# Fitting a helical minibinder to a bacterial ACT domain

A β-sheet face poses an awkward chemical problem for a helical binder. This one, on a bacterial ACT domain-containing protein, mixes aromatic and small aliphatic side chains with acids, bases and exposed backbone. The binder has to cover the nonpolar parts without stranding polar groups away from water.

Target sequence: MPILKQLSVFVQNQPGKIERLTSVLAENKINILAFNIASSGEYGVIKIIVDKPELAHKKYKEAGLTAYLSEVLGIVMKDKPGGLNDVAKIIAKNRLNVENAYVYVPKSRKNAMLIIDVRDIKAVKQNLEFEKKLKKR

Starting binder, 75 residues: MNELVRRGEEFADKVLKGEEEFNEDDLEELAKEIEKYIEELEKSPDKSKDNKRVQQKLEELLVFVKDFARPLRNQ

Modelled complex:
């Protein structure tokens, strides 16, 4: 279960904000793998997975944007009916406190990844390593 | 203007400017105050236009506060 770095960019919702954010990435040859907008109304947080997260963070700060990196979970799922429900059962079984979730489908299209923002990523990382060791033997 | 909305907007403005150190416990308390007030508005028989506007604004601010606290904790 991979740990991914996610950018959180804090914005006041105005026309052209998404174009401005994506222009910073394009100018620096940074690929967007997934993104999600986690609000509506006047204030918002844009969450982005990119191929070069540290560079993106630096370039956003240089552009005067409030941006932070954080760790999130990736859970692989089959890209077919029932795939998300299988992952939802894993989430329930492990009692994960999910605060946000969105999907990333890589170019292969054989699998997708559910990207999950959890309350305490450090505690979740410990529990998942213990369960991996028990299952593997 | 609702005082909790004012406090929440002040916080959001500081975040958008990229300024100021933030205390994680203070942010958690602000989030709890906003959650409690939203619950009170939902239970209130007073469904005025002003109360609906305040609730909507607080719901927006709550998302902003909670999402900011998570990256701050991870520093």
């Amino acid at each position: 279960m991979p740990i991914l770095k996610q950018l959180s960019v804090f914005v006041q919702n105005q026309p052209g904000k998404i174009e401005r954010l994506t222009s910073v990435l394009a100018e620096n040859k940074i690929n967007i793998l997934a993104f999600n907008i986690a609000s509506s109304g006047e204030y918002g947080v844009i969450k982005i997975i990119v191929d070069k997260p540290e560079l993106a963070h630096k370039k956003y700060k240089e552009a005067g944007l409030t941006a932070y990196l954080s760790e999130v979970l990736g859970i692989v799922m089959k890209d077919k009916p029932g795939g998300l429900n299988d992952v939802a059962k894993i989430i329930a079984k492990n009692r994960l406190n999910v605060e946000n979730a969105y999907v990333y489908v890589p170019k292969s299209r054989k699998n997708a990844m559910l990207i999950i923002d959890v309350r305490d990523i450090k505690a979740v990382k410990q529990n998942l390593e213990f369960e991996k060791k028990l299952k593997k033997r | 203007m609702n005082e909790l909305v004012r406090r929440g907007e002040e916080f959001a403005d500081k975040v958008l400017k990229g300024e100021e150190e933030f205390n994680e416990d203070d942010l958690e308390e602000l989030a709890k105050e906003i959650e409690k007030y939203i619950e009170e508005l939902e239970k209130s028989p007073d469904k005025s236009k002003d109360n609906k506007r305040v609730q909507q604004k607080l719901e927006e601010l709550l998302v902003f506060v909670k999402d900011f606290a998570r990256p701050l904790r991870n520093q």

All structures and changes in binding described here are computed, and none is measured. Each trial modifies the template, meaning the best design so far.

At the start, the binder uses helices 1 and 3. Its A12, V15, L16, L61, F64 and F68 gather around the target's F10 and Y43, while its K57, D67 and R70 form salt bridges nearby.

## The turn and the sheet face

Trial 1 is E60→R. The binder's E60, in helix 3, rests against target G41 and hydrogen-bonds to the backbone of E42. There is reason to expect that the edit makes binding weaker. No reliable pose emerges, so there are no new contacts to read. Arginine might seem a natural partner for target E42, but it may be too long for this turn.

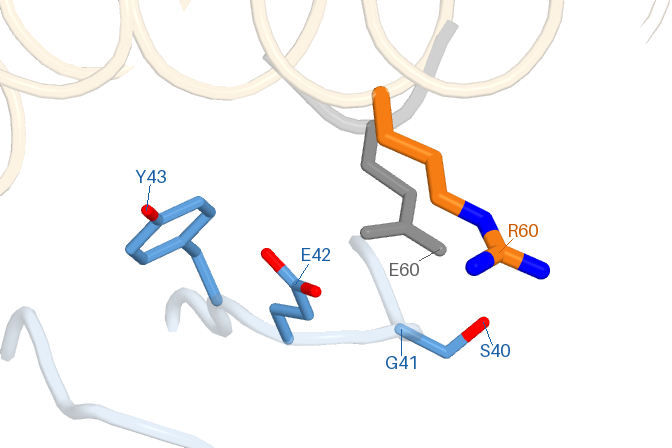
Binder E60→R beside target S40, G41, E42 and Y43, with the old side chain in gray, the new one in orange and target residues in blue. Here and below, any dashes link polar atoms that lie close in one sampled model; the text goes by what most predictions agree on, which may be fewer bonds.

Trial 2 is F68→W + R70→L, both in helix 3. Binder F68 lies against target F10 and Y68, and R70 forms salt bridges with target E99 and D117. The pair is expected to leave binding about as is, and the template stays. The pose shifts: the tryptophan spreads over target F10, A38 to S40 and Y43 to V45, the leucine finds no stable partner, and binder D67 loses its bridge to target K47. New packing may offset the lost ion pairs.

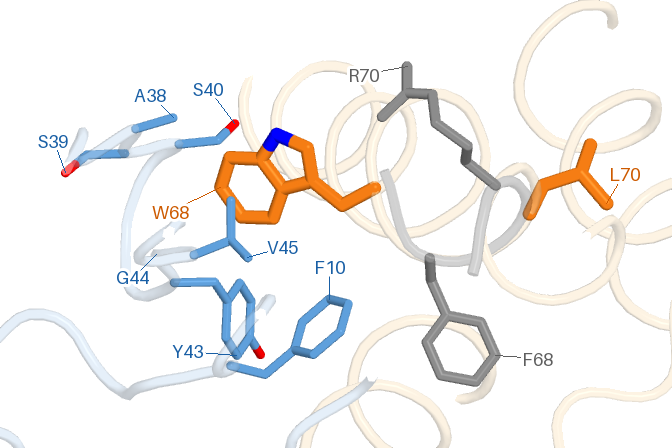
Binder F68→W + R70→L, with target F10, A38 to S40 and Y43 to V45.

Trial 3 is K14→R + D67→E. Binder K14, in helix 1, has no persistent target contact, while D67 touches target V45 and pairs with K47. Under these edits, the interface is predicted to become stronger, and this design becomes the template. R14 still has no partner. E67 keeps the bridge and also reaches target A38, despite approaching the acidic D117, and binder F64 gains contact with V45. The longer acid is the plausible cause, though it is not tested alone.

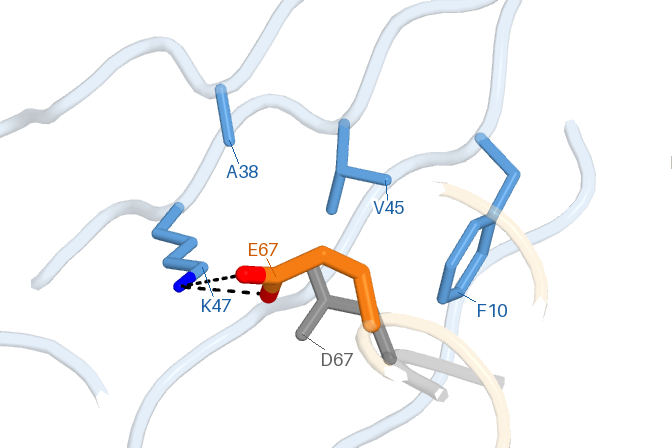
Binder D67→E, with target F10, A38, V45 and K47.

Trial 4 is F64→W. Binder F64 sits centrally, among target F10, Y43 and V45. Under this edit, predicted binding is far worse. The complex cannot be modelled with confidence, which suggests that a space suited to a phenyl ring has no room for an indole.

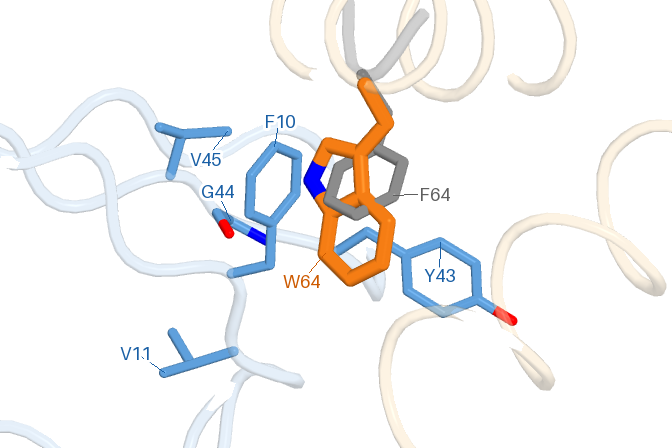
Binder F64→W, with target F10, V11 and Y43 to V45.

## The R119 loop and the aromatic patch

Trial 5 is R73→Y, near the end of helix 3. Binder R73 lies along target R119, despite their like charges, and hydrogen-bonds to its backbone. There is reason to expect weaker binding. The tyrosine only grazes target R119 and D120, the hydrogen bond disappears, and binder F64 loses V45. A flexible, basic side chain probably suits this polar loop better than a rigid ring.

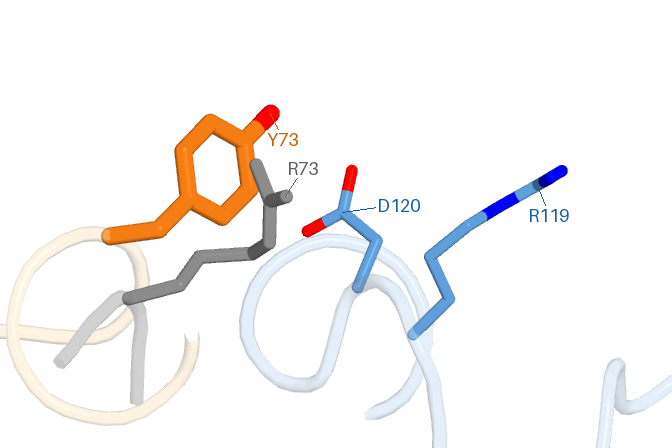
Binder R73→Y, with target R119 and D120.

Trial 6 is L16→V, in helix 1. Binder L16 contacts target V11, Q12 and Y43. The edit is expected to weaken binding. Valine no longer reaches Q12, and the binder also loses the contacts of K57 with target E42, L61 with Y43 and F64 with V45. Leucine's length seems to help seat both helices.

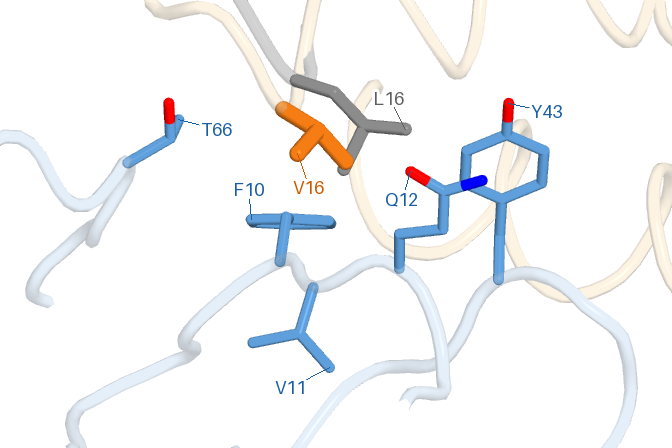
Binder L16→V, with target F10, V11, Q12, Y43 and T66.

Trial 7 is P71→V. Binder P71, within helix 3, touches target S8 and F10 in the current template. Under this edit, the modelled interface becomes stronger, and the valine is carried forward. It nestles against target F10 and Y68. A small hydrophobic group suits those rings, and replacing proline restores a backbone NH, which may steady the helix.

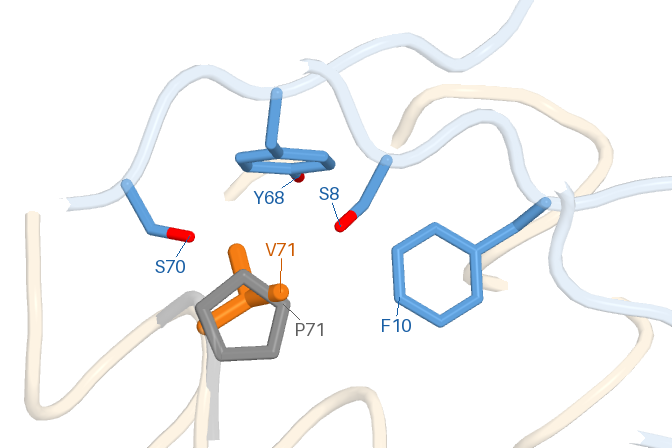
Binder P71→V, with target S8, F10, Y68 and S70.

## The rim and its charges

Trial 8 is E19→M. Binder E19, in the loop after helix 1, only brushes target Y68. Predicted binding is essentially unaffected, and the template is unchanged. Methionine makes the same glancing contact, so the position is probably too peripheral for added hydrophobicity to count.

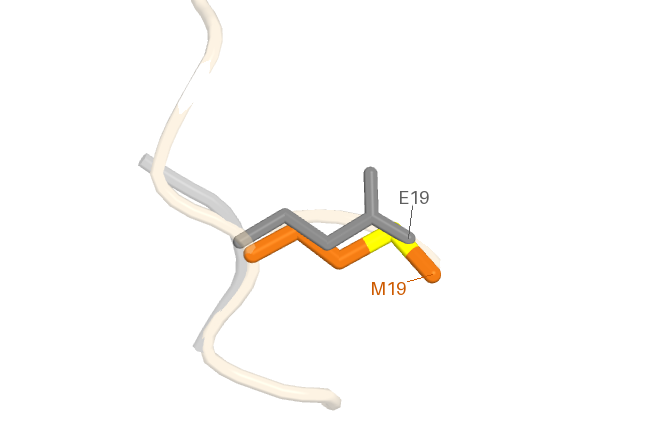
Binder E19→M, with no target residue near enough to be drawn.

Trial 9 is E60→H + N74→Y. Binder E60 still holds the target's G41–E42 turn. N74, at the end of helix 3, hydrogen-bonds to the backbone of target E71, V118 and I121. There is reason to expect that the pair makes binding weaker. Histidine touches target S40 and G41 without the hydrogen bond. Tyrosine stays against I121 but trades the asparagine's bonds for a bond to the R119 backbone, and binder E28 loses a salt bridge to R119. Either edit could be responsible.

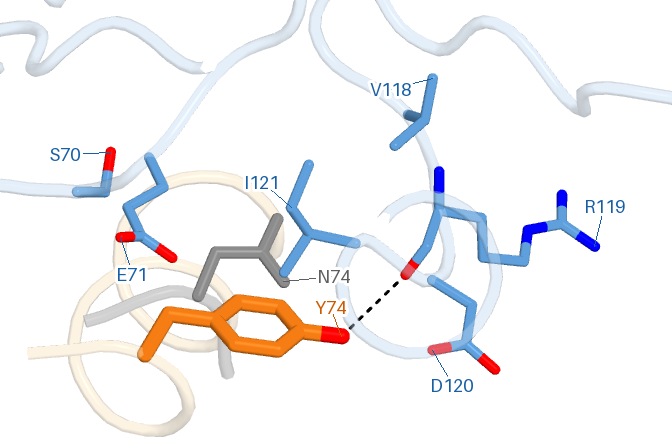
Binder N74→Y, with target S70, E71 and V118 to I121.

Trial 10 is K57→R + E60→A. Binder K57, in helix 3, pairs with target E42, while E60 bonds to that residue's backbone and sits near its negative charge. The edits are expected to leave binding much as it is, and are not kept. The arginine has no lasting contact, and the alanine touches target S40. Neither E60 nor binder E9 now puts an acid near E42, so reduced repulsion may balance the lost bonds. E60's hydrogen bond appears dispensable, at least in this combination.

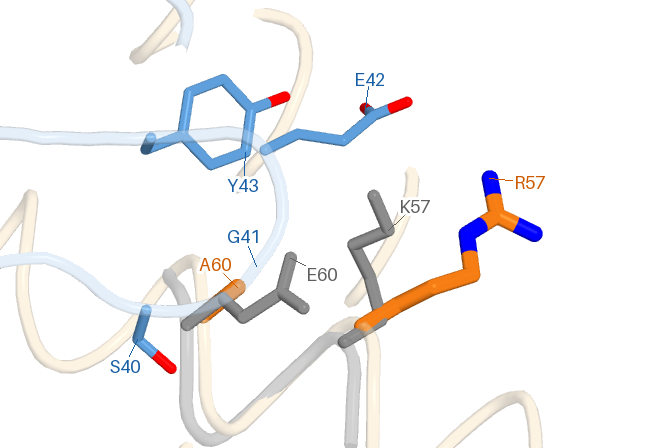
Binder K57→R + E60→A, with target S40, G41, E42 and Y43.

Trial 11 is E9→F + E67→Q. Binder E9, in helix 1, lies near target E42, and E67 touches F10 and V45 while bridging to K47. Under these edits, the interface is predicted to become weaker. The phenylalanine reaches target Y43, but the glutamine keeps only V45, and binder E28 again loses target R119. Giving up the K47 ion pair is a likely cost, although the edits cannot be separated.

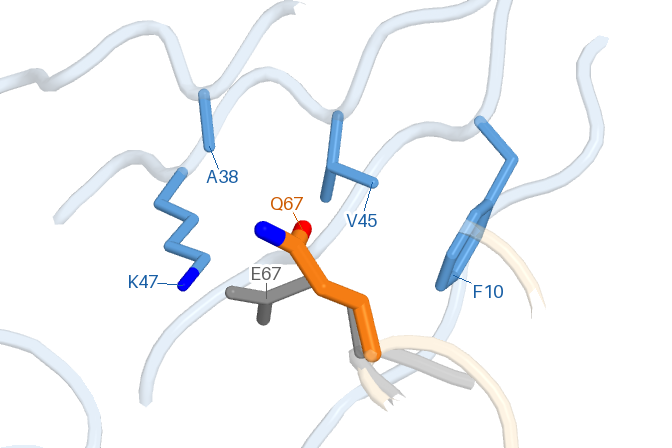
Binder E67→Q, with target F10, A38, V45 and K47.

## The A38–S40 strand

Trial 12 is V63→F, in helix 3. Binder V63 scarcely reaches target A38 and S39. Under this edit, computed binding is better, and the design becomes the template. The ring covers target A38, S39, S40, Y43 and V45, and binder E60 gains contact with Y43. Binder E67 moves away from target F10 and D117. The strand's small side chains apparently leave a shelf that phenylalanine can fill and valine cannot.

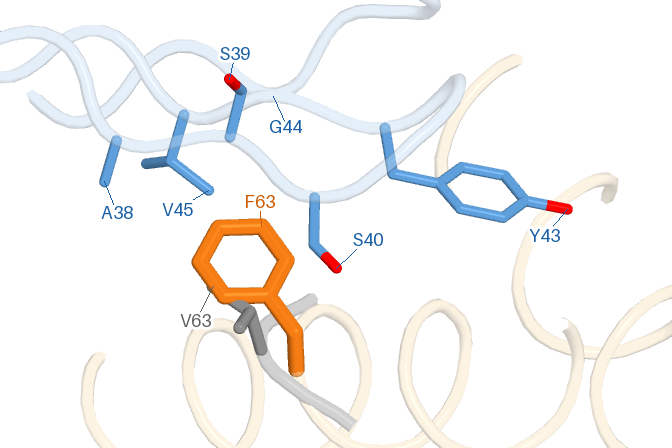
Binder V63→F, with target A38 to S40 and Y43 to V45.

## Around the end of helix 3

Trial 13 is G18→T + N74→W. Binder G18, in the loop after helix 1, skims target T66, while N74 bonds to the backbone of target E71, V118 and I121. There is reason to expect weaker binding. Threonine makes firmer contact with T66, and tryptophan lies along target L69 to E71, hydrogen-bonding to E71. The bonds to V118 and I121 vanish, however, as does binder R73's bond to target R119. Loosening that loop may outweigh the added surface, though the threonine could also contribute.

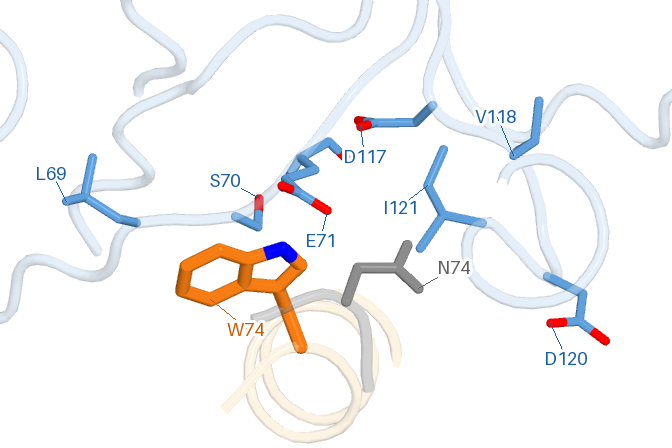
Binder N74→W, with target L69 to E71, D117, V118, D120 and I121.

Trial 14 is R73→K. Binder R73 now touches target R119 and D120 and bonds to the R119 backbone. The edit is expected to leave binding about the same, so arginine stays. Lysine gives up the backbone bond but forms a salt bridge with D120. Unlike tyrosine, it seems able to replace one polar interaction with another.

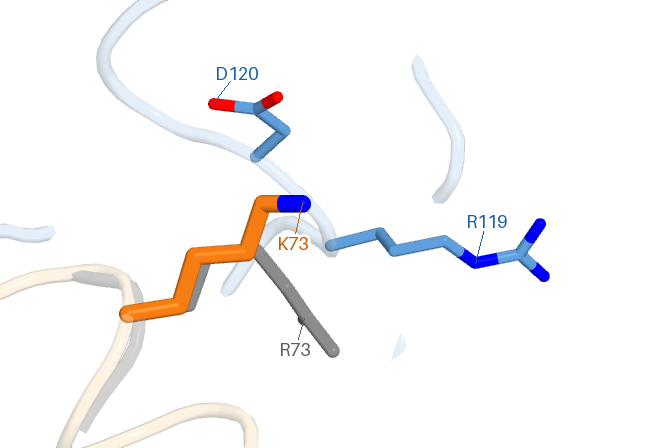
Binder R73→K, with target R119 and D120.

Trial 15 is N74→I, a lone edit to the binder residue that bonds to target E71, V118 and I121. The modelled interface becomes weaker. Isoleucine contacts target S70 and I121 but makes none of those hydrogen bonds. Binder R70 also loses its bridge to target D117, and R73 its contact with D120. Together with the tyrosine and tryptophan variants, this suggests that a compact amide meets the exposed backbone in a way larger, less polar groups cannot.

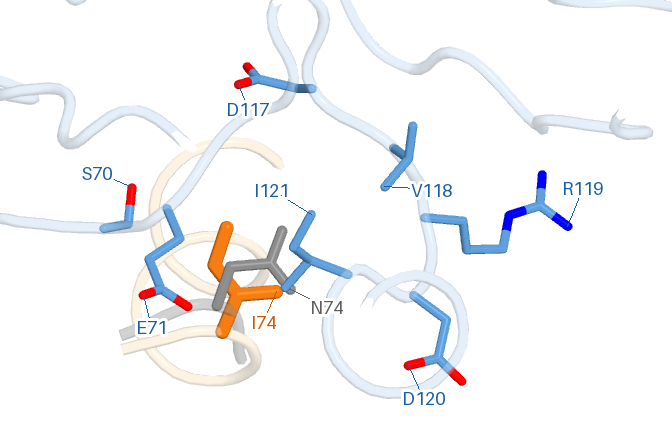
Binder N74→I, with target S70, E71 and D117 to I121.

Trial 16 is R70→Y. Binder R70 bridges to target E99 and D117, close to the positive K47. Under this edit, predicted binding is worse. Tyrosine contacts target V72, D117 and V118 and bonds to the E71 backbone, but both salt bridges go, and binder N74 loses its bond to V118. Those losses probably explain the result. Leucine here was tolerated in trial 2, but alongside F68→W and in a shifted pose that may have compensated.

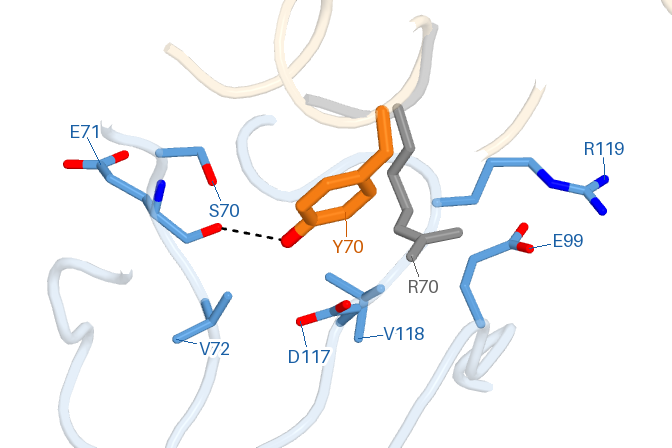
Binder R70→Y, with target S70 to V72, E99 and D117 to R119.

## What the site asks of a binder

The best design is the template from trial 12, carrying K14→R + V63→F + D67→E + P71→V. It is predicted to bind far better than the start, with a confidently modelled interface.

Final binder: MNELVRRGEEFADRVLKGEEEFNEDDLEELAKEIEKYIEELEKSPDKSKDNKRVQQKLEELLFFVKEFARVLRNQ

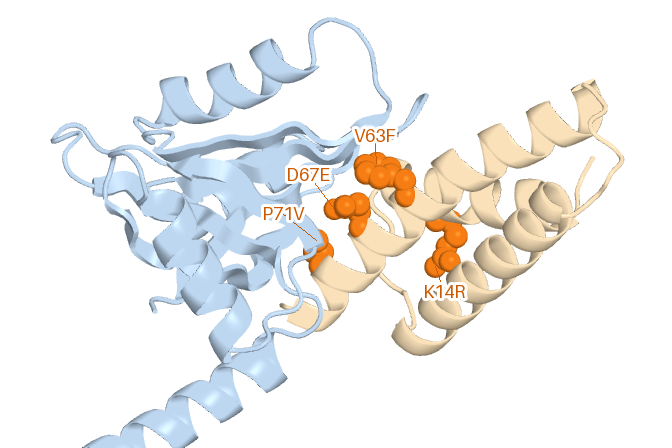
The whole final complex, with the target in pale blue, the binder in pale orange and side chains that differ from the start as orange spheres.

The predictions favor a closely fitted hydrophobic centre over the target's F10, Y43, V45 and Y68. On the binder, that means leucine at 16, phenylalanine at 63 and 64, an aromatic ring at 68 and valine at 71. Size matters position by position: 63 benefits from a ring, whereas enlarging 64 to tryptophan or trimming 16 to valine is unfavorable.

Around that centre, they favor specific polar partners. These are an acid at binder 67 for target K47, arginine at 70 for target E99 and D117, arginine or lysine at 73 for the target's R119–D120 loop, and asparagine at 74 for the neighboring backbone. They argue against arginine at binder 60 and against exchanging the polar residues at 70, 73 and 74 for bulky, less polar ones, while extra hydrophobicity at the peripheral position 19 offers no expected gain.